Client: The site I want to bind poses a chemical problem. An oily patch, V82, V92 and I94 with W89 beside it, sits among charged residues: the acids E66, D70, E90, D96 and E98, and the lysine K91. A binder has to cover the grease without leaving the charges unanswered. The target is a bacterial stress-response A/B barrel domain-containing protein.
Target sequence: MFIHNVFFWLKEKDNEEAKQALLAGLKTLEGIESIQTVYIGTAAATRRPVIDATYDFAEILIFEDEAAHDIYQVHELHKKFVETCSHLWEKVLIYDVEA
The starting binder is a nanobody, numbered sequentially along the chain.
Starting binder sequence: QVQLVESGGGLVQAGDSLRLSCAASGRAFSFAIMAWFRQAPGKEREFVAAINWFDGRTYYADSVRGRFTISKDNAKNTVNLRMNSLKSEDTAIYYCAATNIYYASKVPPEDEYTYWGQGTQVTVSS
How does it sit on the site?

Consultant: Structures and outcomes here are all computed, not measured: each effect comes from comparing how a structure prediction model scores the interfaces. In the starting model, the binder's third loop, CDR3, runs along the target strand from E90 to I94, with backbone hydrogen bonds from N100, Y102 and A104. F54 in CDR2 covers the target's V92 and I94, while R27 and S30 in CDR1 meet the acids E98 and D96. This design is the first baseline.

Client: Trial 1 is D55V, in CDR2. What does the aspartate do beforehand?

Consultant: D55 makes only slight contact with the target's V82. With valine there, computed binding goes down, and the baseline stays. The model finds no placement it trusts, so the new contacts can't be read. Valine should suit an oily neighbour better than an acid does, so the contacts leave this result unexplained.

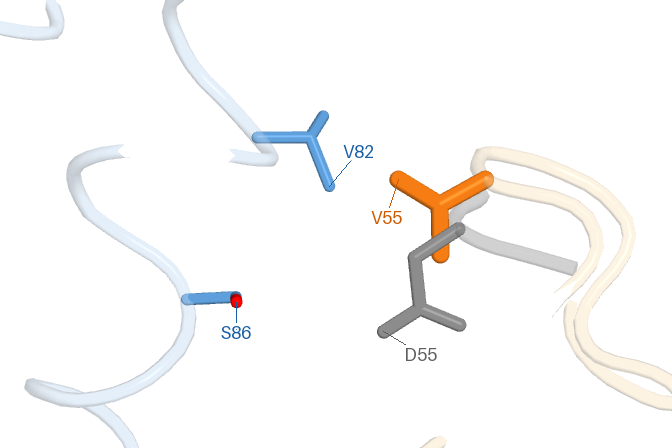
Close-up of D55V, with the old side chain in gray, the new one in orange and the target's V82 and S86 in blue. These views use one predicted model apiece and draw its polar contacts as dashes; only those that persist from model to model count as bonds in the text.

Client: Trial 2 combines three mutations, F29L + F54L + Y103W. What is at stake at each position?

Consultant: F29, in CDR1, lightly brushes the target's E66, H69 and D96. F54 rests on V92 and I94, and Y103, in CDR3, lies against K91. Together the changes are predicted to be damaging, and the baseline is kept. No reliable pose emerges. All three replacements are still oily or aromatic, so the likely trouble is fit rather than polarity, but the trial can't say which mutation is responsible.

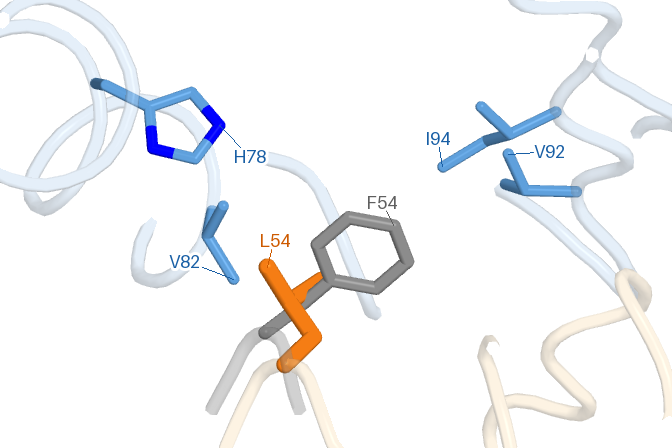
Close-up of F54L, one of the three mutations, with the target's H78, V82, V92 and I94.

Client: Trial 3 is N100L, in CDR3. What does the asparagine contribute?

Consultant: A good deal. N100 packs against the target's L93 and I94, shares a backbone-to-backbone hydrogen bond with I94, and uses its side chain for another hydrogen bond to I94's backbone. Predicted affinity decreases with leucine, so the baseline is unchanged. The new pose is too uncertain to interpret, but a leucine side chain can't form hydrogen bonds, which probably matters here.

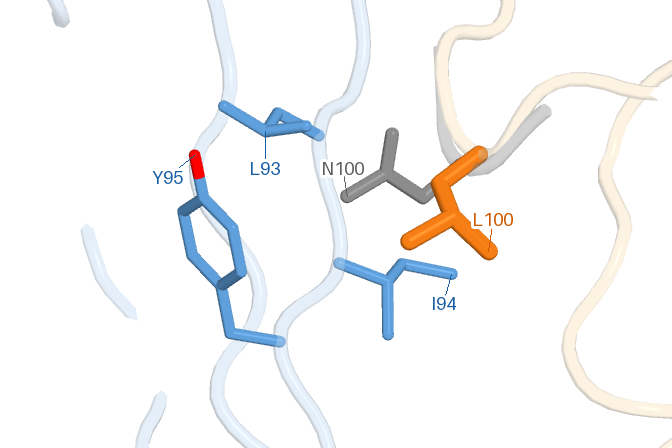
Close-up of N100L, with the target's L93, I94 and Y95.

Client: Trial 4 is N52S, in CDR2. Does N52 touch the target at all?

Consultant: Not steadily, and neither does the serine that replaces it. Even so, the variant is more likely to bind, by the model, and it becomes the new baseline. The contacts don't account for this. If anything they point the other way, since R27 loses its salt bridge with the target's E98 and S30 no longer packs against D96.

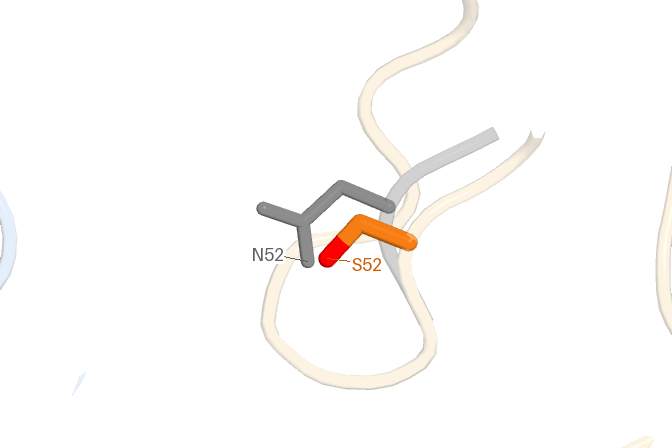
Close-up of N52S, where no target residue is close enough to be drawn.

Client: Trial 5 returns to position 100 with N100Y. Tyrosine at least keeps a polar group.

Consultant: In the current baseline, N100 still has both hydrogen bonds to the target's I94, one through its backbone and one through its side chain. Computed binding goes down with tyrosine, and the baseline holds. There is no dependable pose to examine. Tyrosine is much bulkier than asparagine, so a polar group alone may not be enough if the size is wrong.

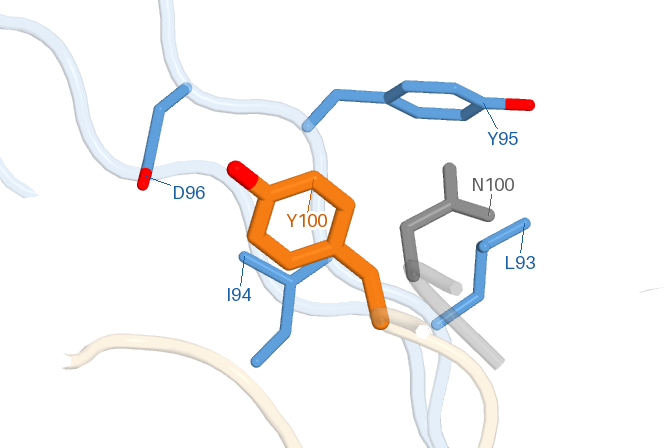
Close-up of N100Y, with the target's L93, I94, Y95 and D96.

Client: Trial 6 is F54E, which puts an acid in CDR2 where the phenylalanine was.

Consultant: F54 covers the target's V92 and I94, two purely oily side chains. The mutation is predicted to be severely damaging, and the baseline stays. The model no longer places the binder with confidence. The probable reason is that a negative charge gains nothing from an oily surface and pays a price for leaving water.

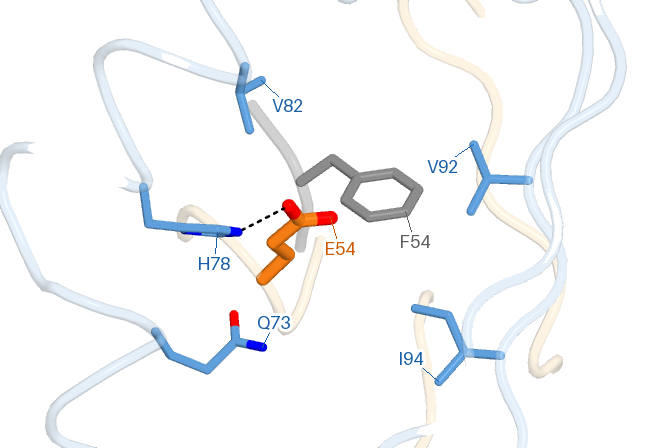
Close-up of F54E, with the target's Q73, H78, V82, V92 and I94.

Client: Trial 7 is another triple, F29R + D55V + R57S. What do the old residues touch?

Consultant: Very little: F29 grazes the target's D96, D55 grazes V82, and R57 has no steady contact. Predicted affinity increases with the three together, and this variant is the new baseline. R29 now forms salt bridges with the target's E66 and D70. V55 lightly touches V82 and S86, S57 touches nothing steadily, and I101 gains packing on K91. A positive charge facing two acids is the most visible improvement, though the trial doesn't separate it from the other two changes.

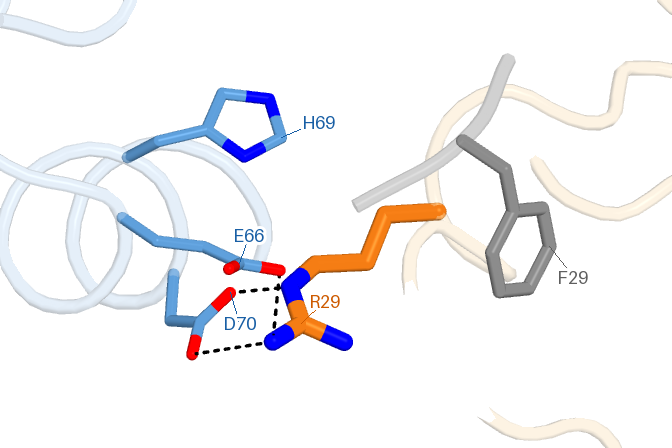
Close-up of F29R, with the old binder laid onto the new pose and the target's E66, H69 and D70 shown.

Client: So D55V is carried forward in company, although it fell short alone. Trial 8 is F54I + I101R, one change in CDR2 and one in CDR3.

Consultant: F54 packs on the target's V92 and I94, and I101 on K91 and L93. The pair is less likely to bind, by the model, so the baseline doesn't move. I54 keeps both of the old contacts, whereas R101 ends up close to K91, another positive charge. That repulsion is the likelier culprit, but the two mutations aren't tested apart.

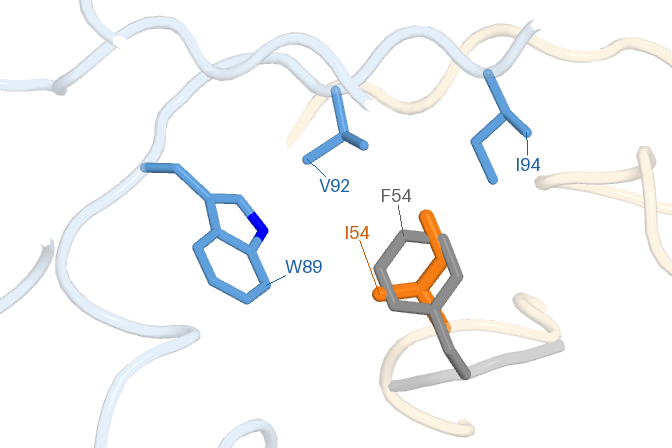
Close-up of F54I, with the target's W89, V92 and I94.

Client: Trial 9 is Y102I, in the middle of the CDR3 stretch.

Consultant: Y102 packs on the target's W89 and V92, and its backbone hydrogen-bonds with V92's backbone. Isoleucine is predicted to be highly damaging here, and the baseline remains. The pose can't be trusted enough to list new contacts. Isoleucine is oily too, so what is missed may be the tyrosine's broad aromatic ring.

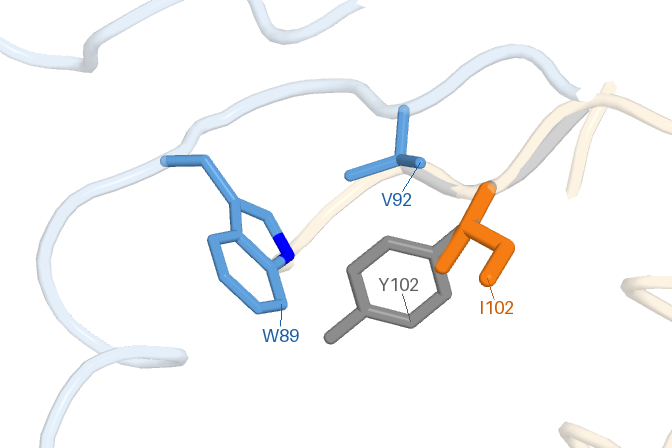
Close-up of Y102I, with the target's W89 and V92.

Client: Trial 10 pairs R29Q with Y103K. The first removes a charge and the second adds one.

Consultant: R29 holds salt bridges with the target's E66 and D70, while Y103 lies against K91. Predicted affinity drops sharply, and the baseline is retained. Once more the model gives no firm placement. Either change could hurt: glutamine is neutral and can't pair with the acids as arginine does, and a lysine at 103 would bring like charge towards K91. The trial doesn't divide the blame.

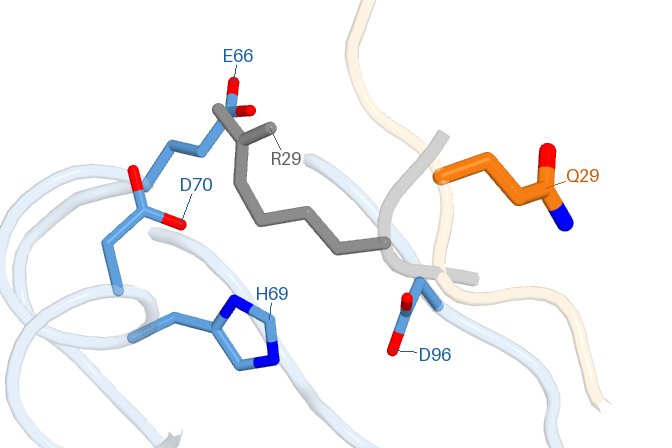
Close-up of R29Q, with the target's E66, H69, D70 and D96.

Client: Trial 11 is F54L by itself. It appeared earlier only alongside two other changes.

Consultant: F54 still sits on the target's V92 and I94. This time computed binding goes up, and L54 joins the baseline. The leucine packs on W89 and V92, so it stays on the oily patch but shifts its footing. A smaller, flexible oily side chain may simply fit better there than a flat ring.

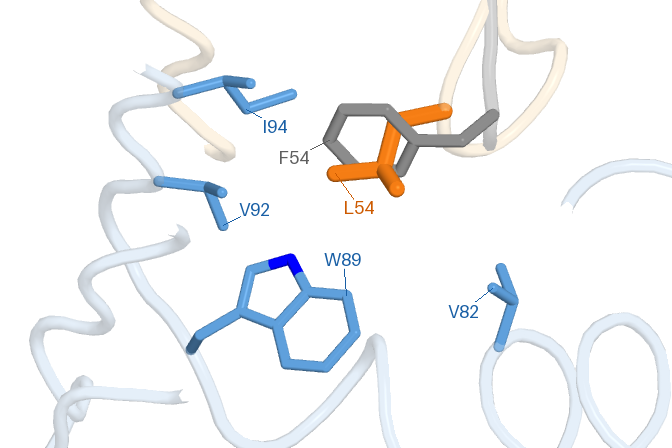
Close-up of F54L, with the target's V82, W89, V92 and I94.

Client: Trial 12 makes that side chain smaller still, with L54A.

Consultant: L54 packs on the target's W89 and V92. Cutting it back to alanine makes the design less likely to bind, by the model, and the baseline keeps its leucine. A54 reaches only V82. Alanine is oily but small, so it probably covers too little of the patch.

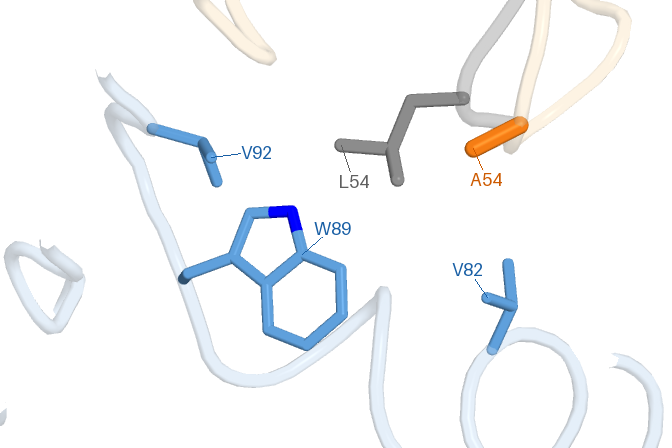
Close-up of L54A, with the target's V82, W89 and V92.

Client: Trial 13 is L54V, a size between those two.

Consultant: Here the contacts at stake are the same, W89 and V92 on the target. Valine is predicted to be tolerated, with binding about level, so the baseline stays as it is. V54 keeps the packing on W89 but not on V92, while the neighbouring V55 now packs on V82. That added oily contact may offset the loss.

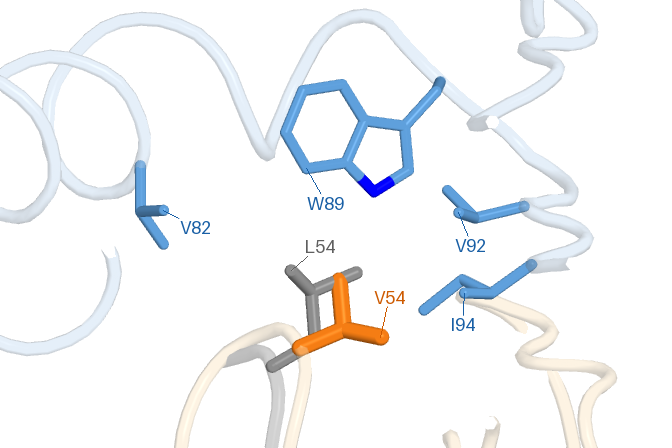
Close-up of L54V, with the target's V82, W89, V92 and I94.

Client: Trial 14 tries N100L again, now on a much-changed baseline.

Consultant: N100 has the same two hydrogen bonds to the target's I94, backbone to backbone and side chain to backbone. The mutation is predicted to be strongly damaging, and the baseline stands. This pose is readable: L100 keeps the backbone-to-backbone bond and packs on Y95, but the side-chain hydrogen bond is gone. Losing that polar contact is the likely cost.

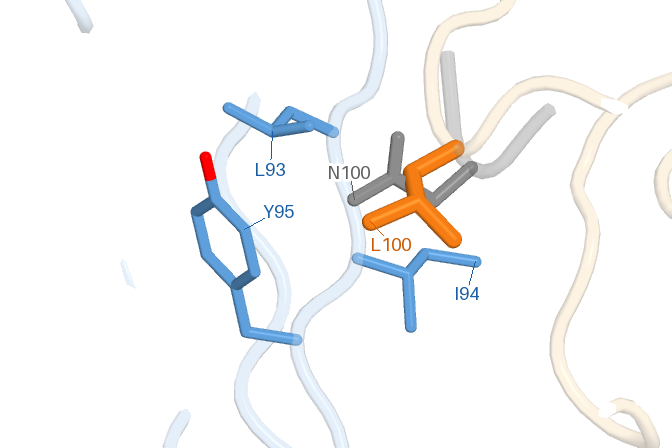
Close-up of N100L on the later baseline, with the target's L93, I94 and Y95.

Client: Trial 15 joins W53L in CDR2 to S105G in CDR3.

Consultant: W53 has no steady contact, whereas S105 hydrogen-bonds to the target's E90 through both its backbone and its side chain. Predicted affinity increases, and the pair enters the baseline. Neither L53 nor G105 touches the target steadily. Elsewhere S30 gains packing on I94 and Y102 loses its packing on W89. The contacts don't explain the gain, and it can't be assigned to either mutation.

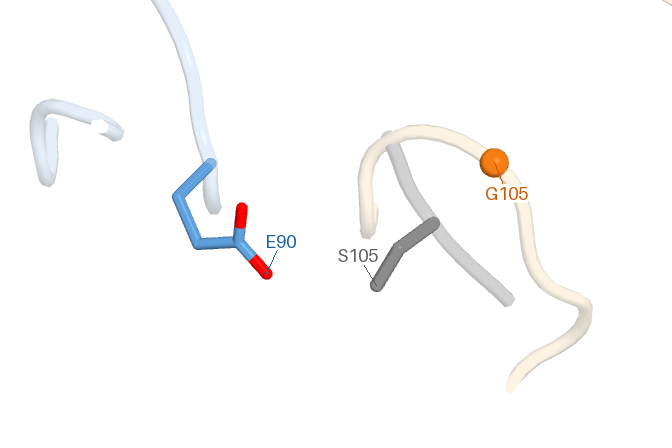
Close-up of S105G, with the target's E90.

Client: Trial 16 is Y103S, which tests position 103 alone.

Consultant: Y103 packs on the target's K91. With serine, computed binding goes down steeply, and the baseline is not replaced. S103 only skims E90 and K91. Serine is probably too small to cover the lysine as the tyrosine does.

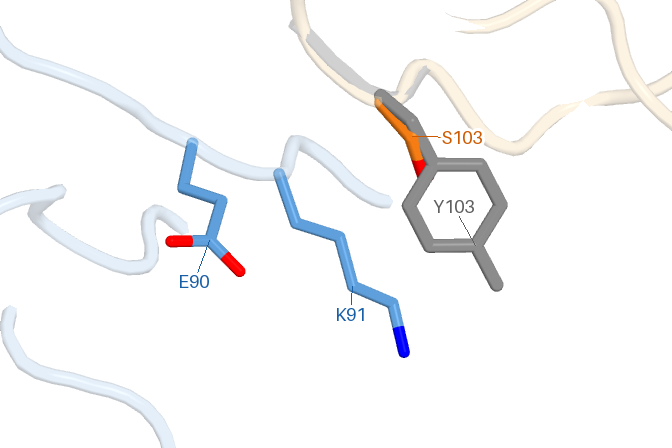
Close-up of Y103S, with the target's E90 and K91.

Client: Which design is best overall, then, and how does it compare with the start?

Consultant: It is the baseline from trial 15, which carries F29R, N52S, W53L, F54L, D55V, R57S and S105G. Its predicted binding is far better than the start's, and the model is confident of the interface.
Final binder sequence: QVQLVESGGGLVQAGDSLRLSCAASGRARSFAIMAWFRQAPGKEREFVAAISLLVGSTYYADSVRGRFTISKDNAKNTVNLRMNSLKSEDTAIYYCAATNIYYAGKVPPEDEYTYWGQGTQVTVSS

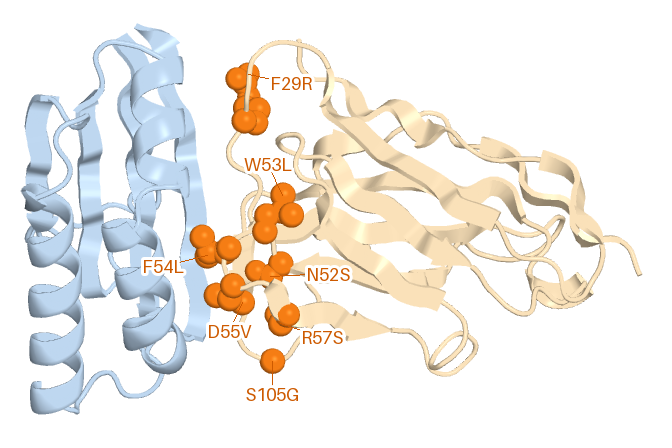
The whole final complex, with the target in pale blue, the binder in pale orange and the side chains that differ from the start as orange spheres.

Client: What does this target want from a binder?

Consultant: The predictions favor a CDR3 that runs along the target strand from E90 to I94. At 100 they favor asparagine, whose side chain hydrogen-bonds to I94's backbone; leucine, tried twice, and tyrosine both do worse. At 102 they favor tyrosine over isoleucine, the only alternative tried. At 103 tyrosine covers K91, and serine alone is strongly disfavored; tryptophan and lysine also fail there, but only in combinations. An oily residue at 101 packs on K91 and L93, and arginine looks risky beside that lysine, though it is tested only in a pair.

Position 54 wants a mid-sized oily side chain. Leucine is predicted to beat phenylalanine, valine matches leucine, alanine is too small and glutamate is the wrong chemistry. Isoleucine remains unsettled, because it comes only with I101R.

Near the acids E66, D70 and E98, positive charge looks useful. R29 arrives in a favorable triple, but in the final model R27 and K76 hold the salt bridges and R29 has no steady contact, so its own share stays open. Position 55 depends on context: valine is unfavorable alone at the start, yet part of a favorable triple later. The gains with N52S and with W53L + S105G have no clear contact behind them, so they are weaker guides to design than the rest.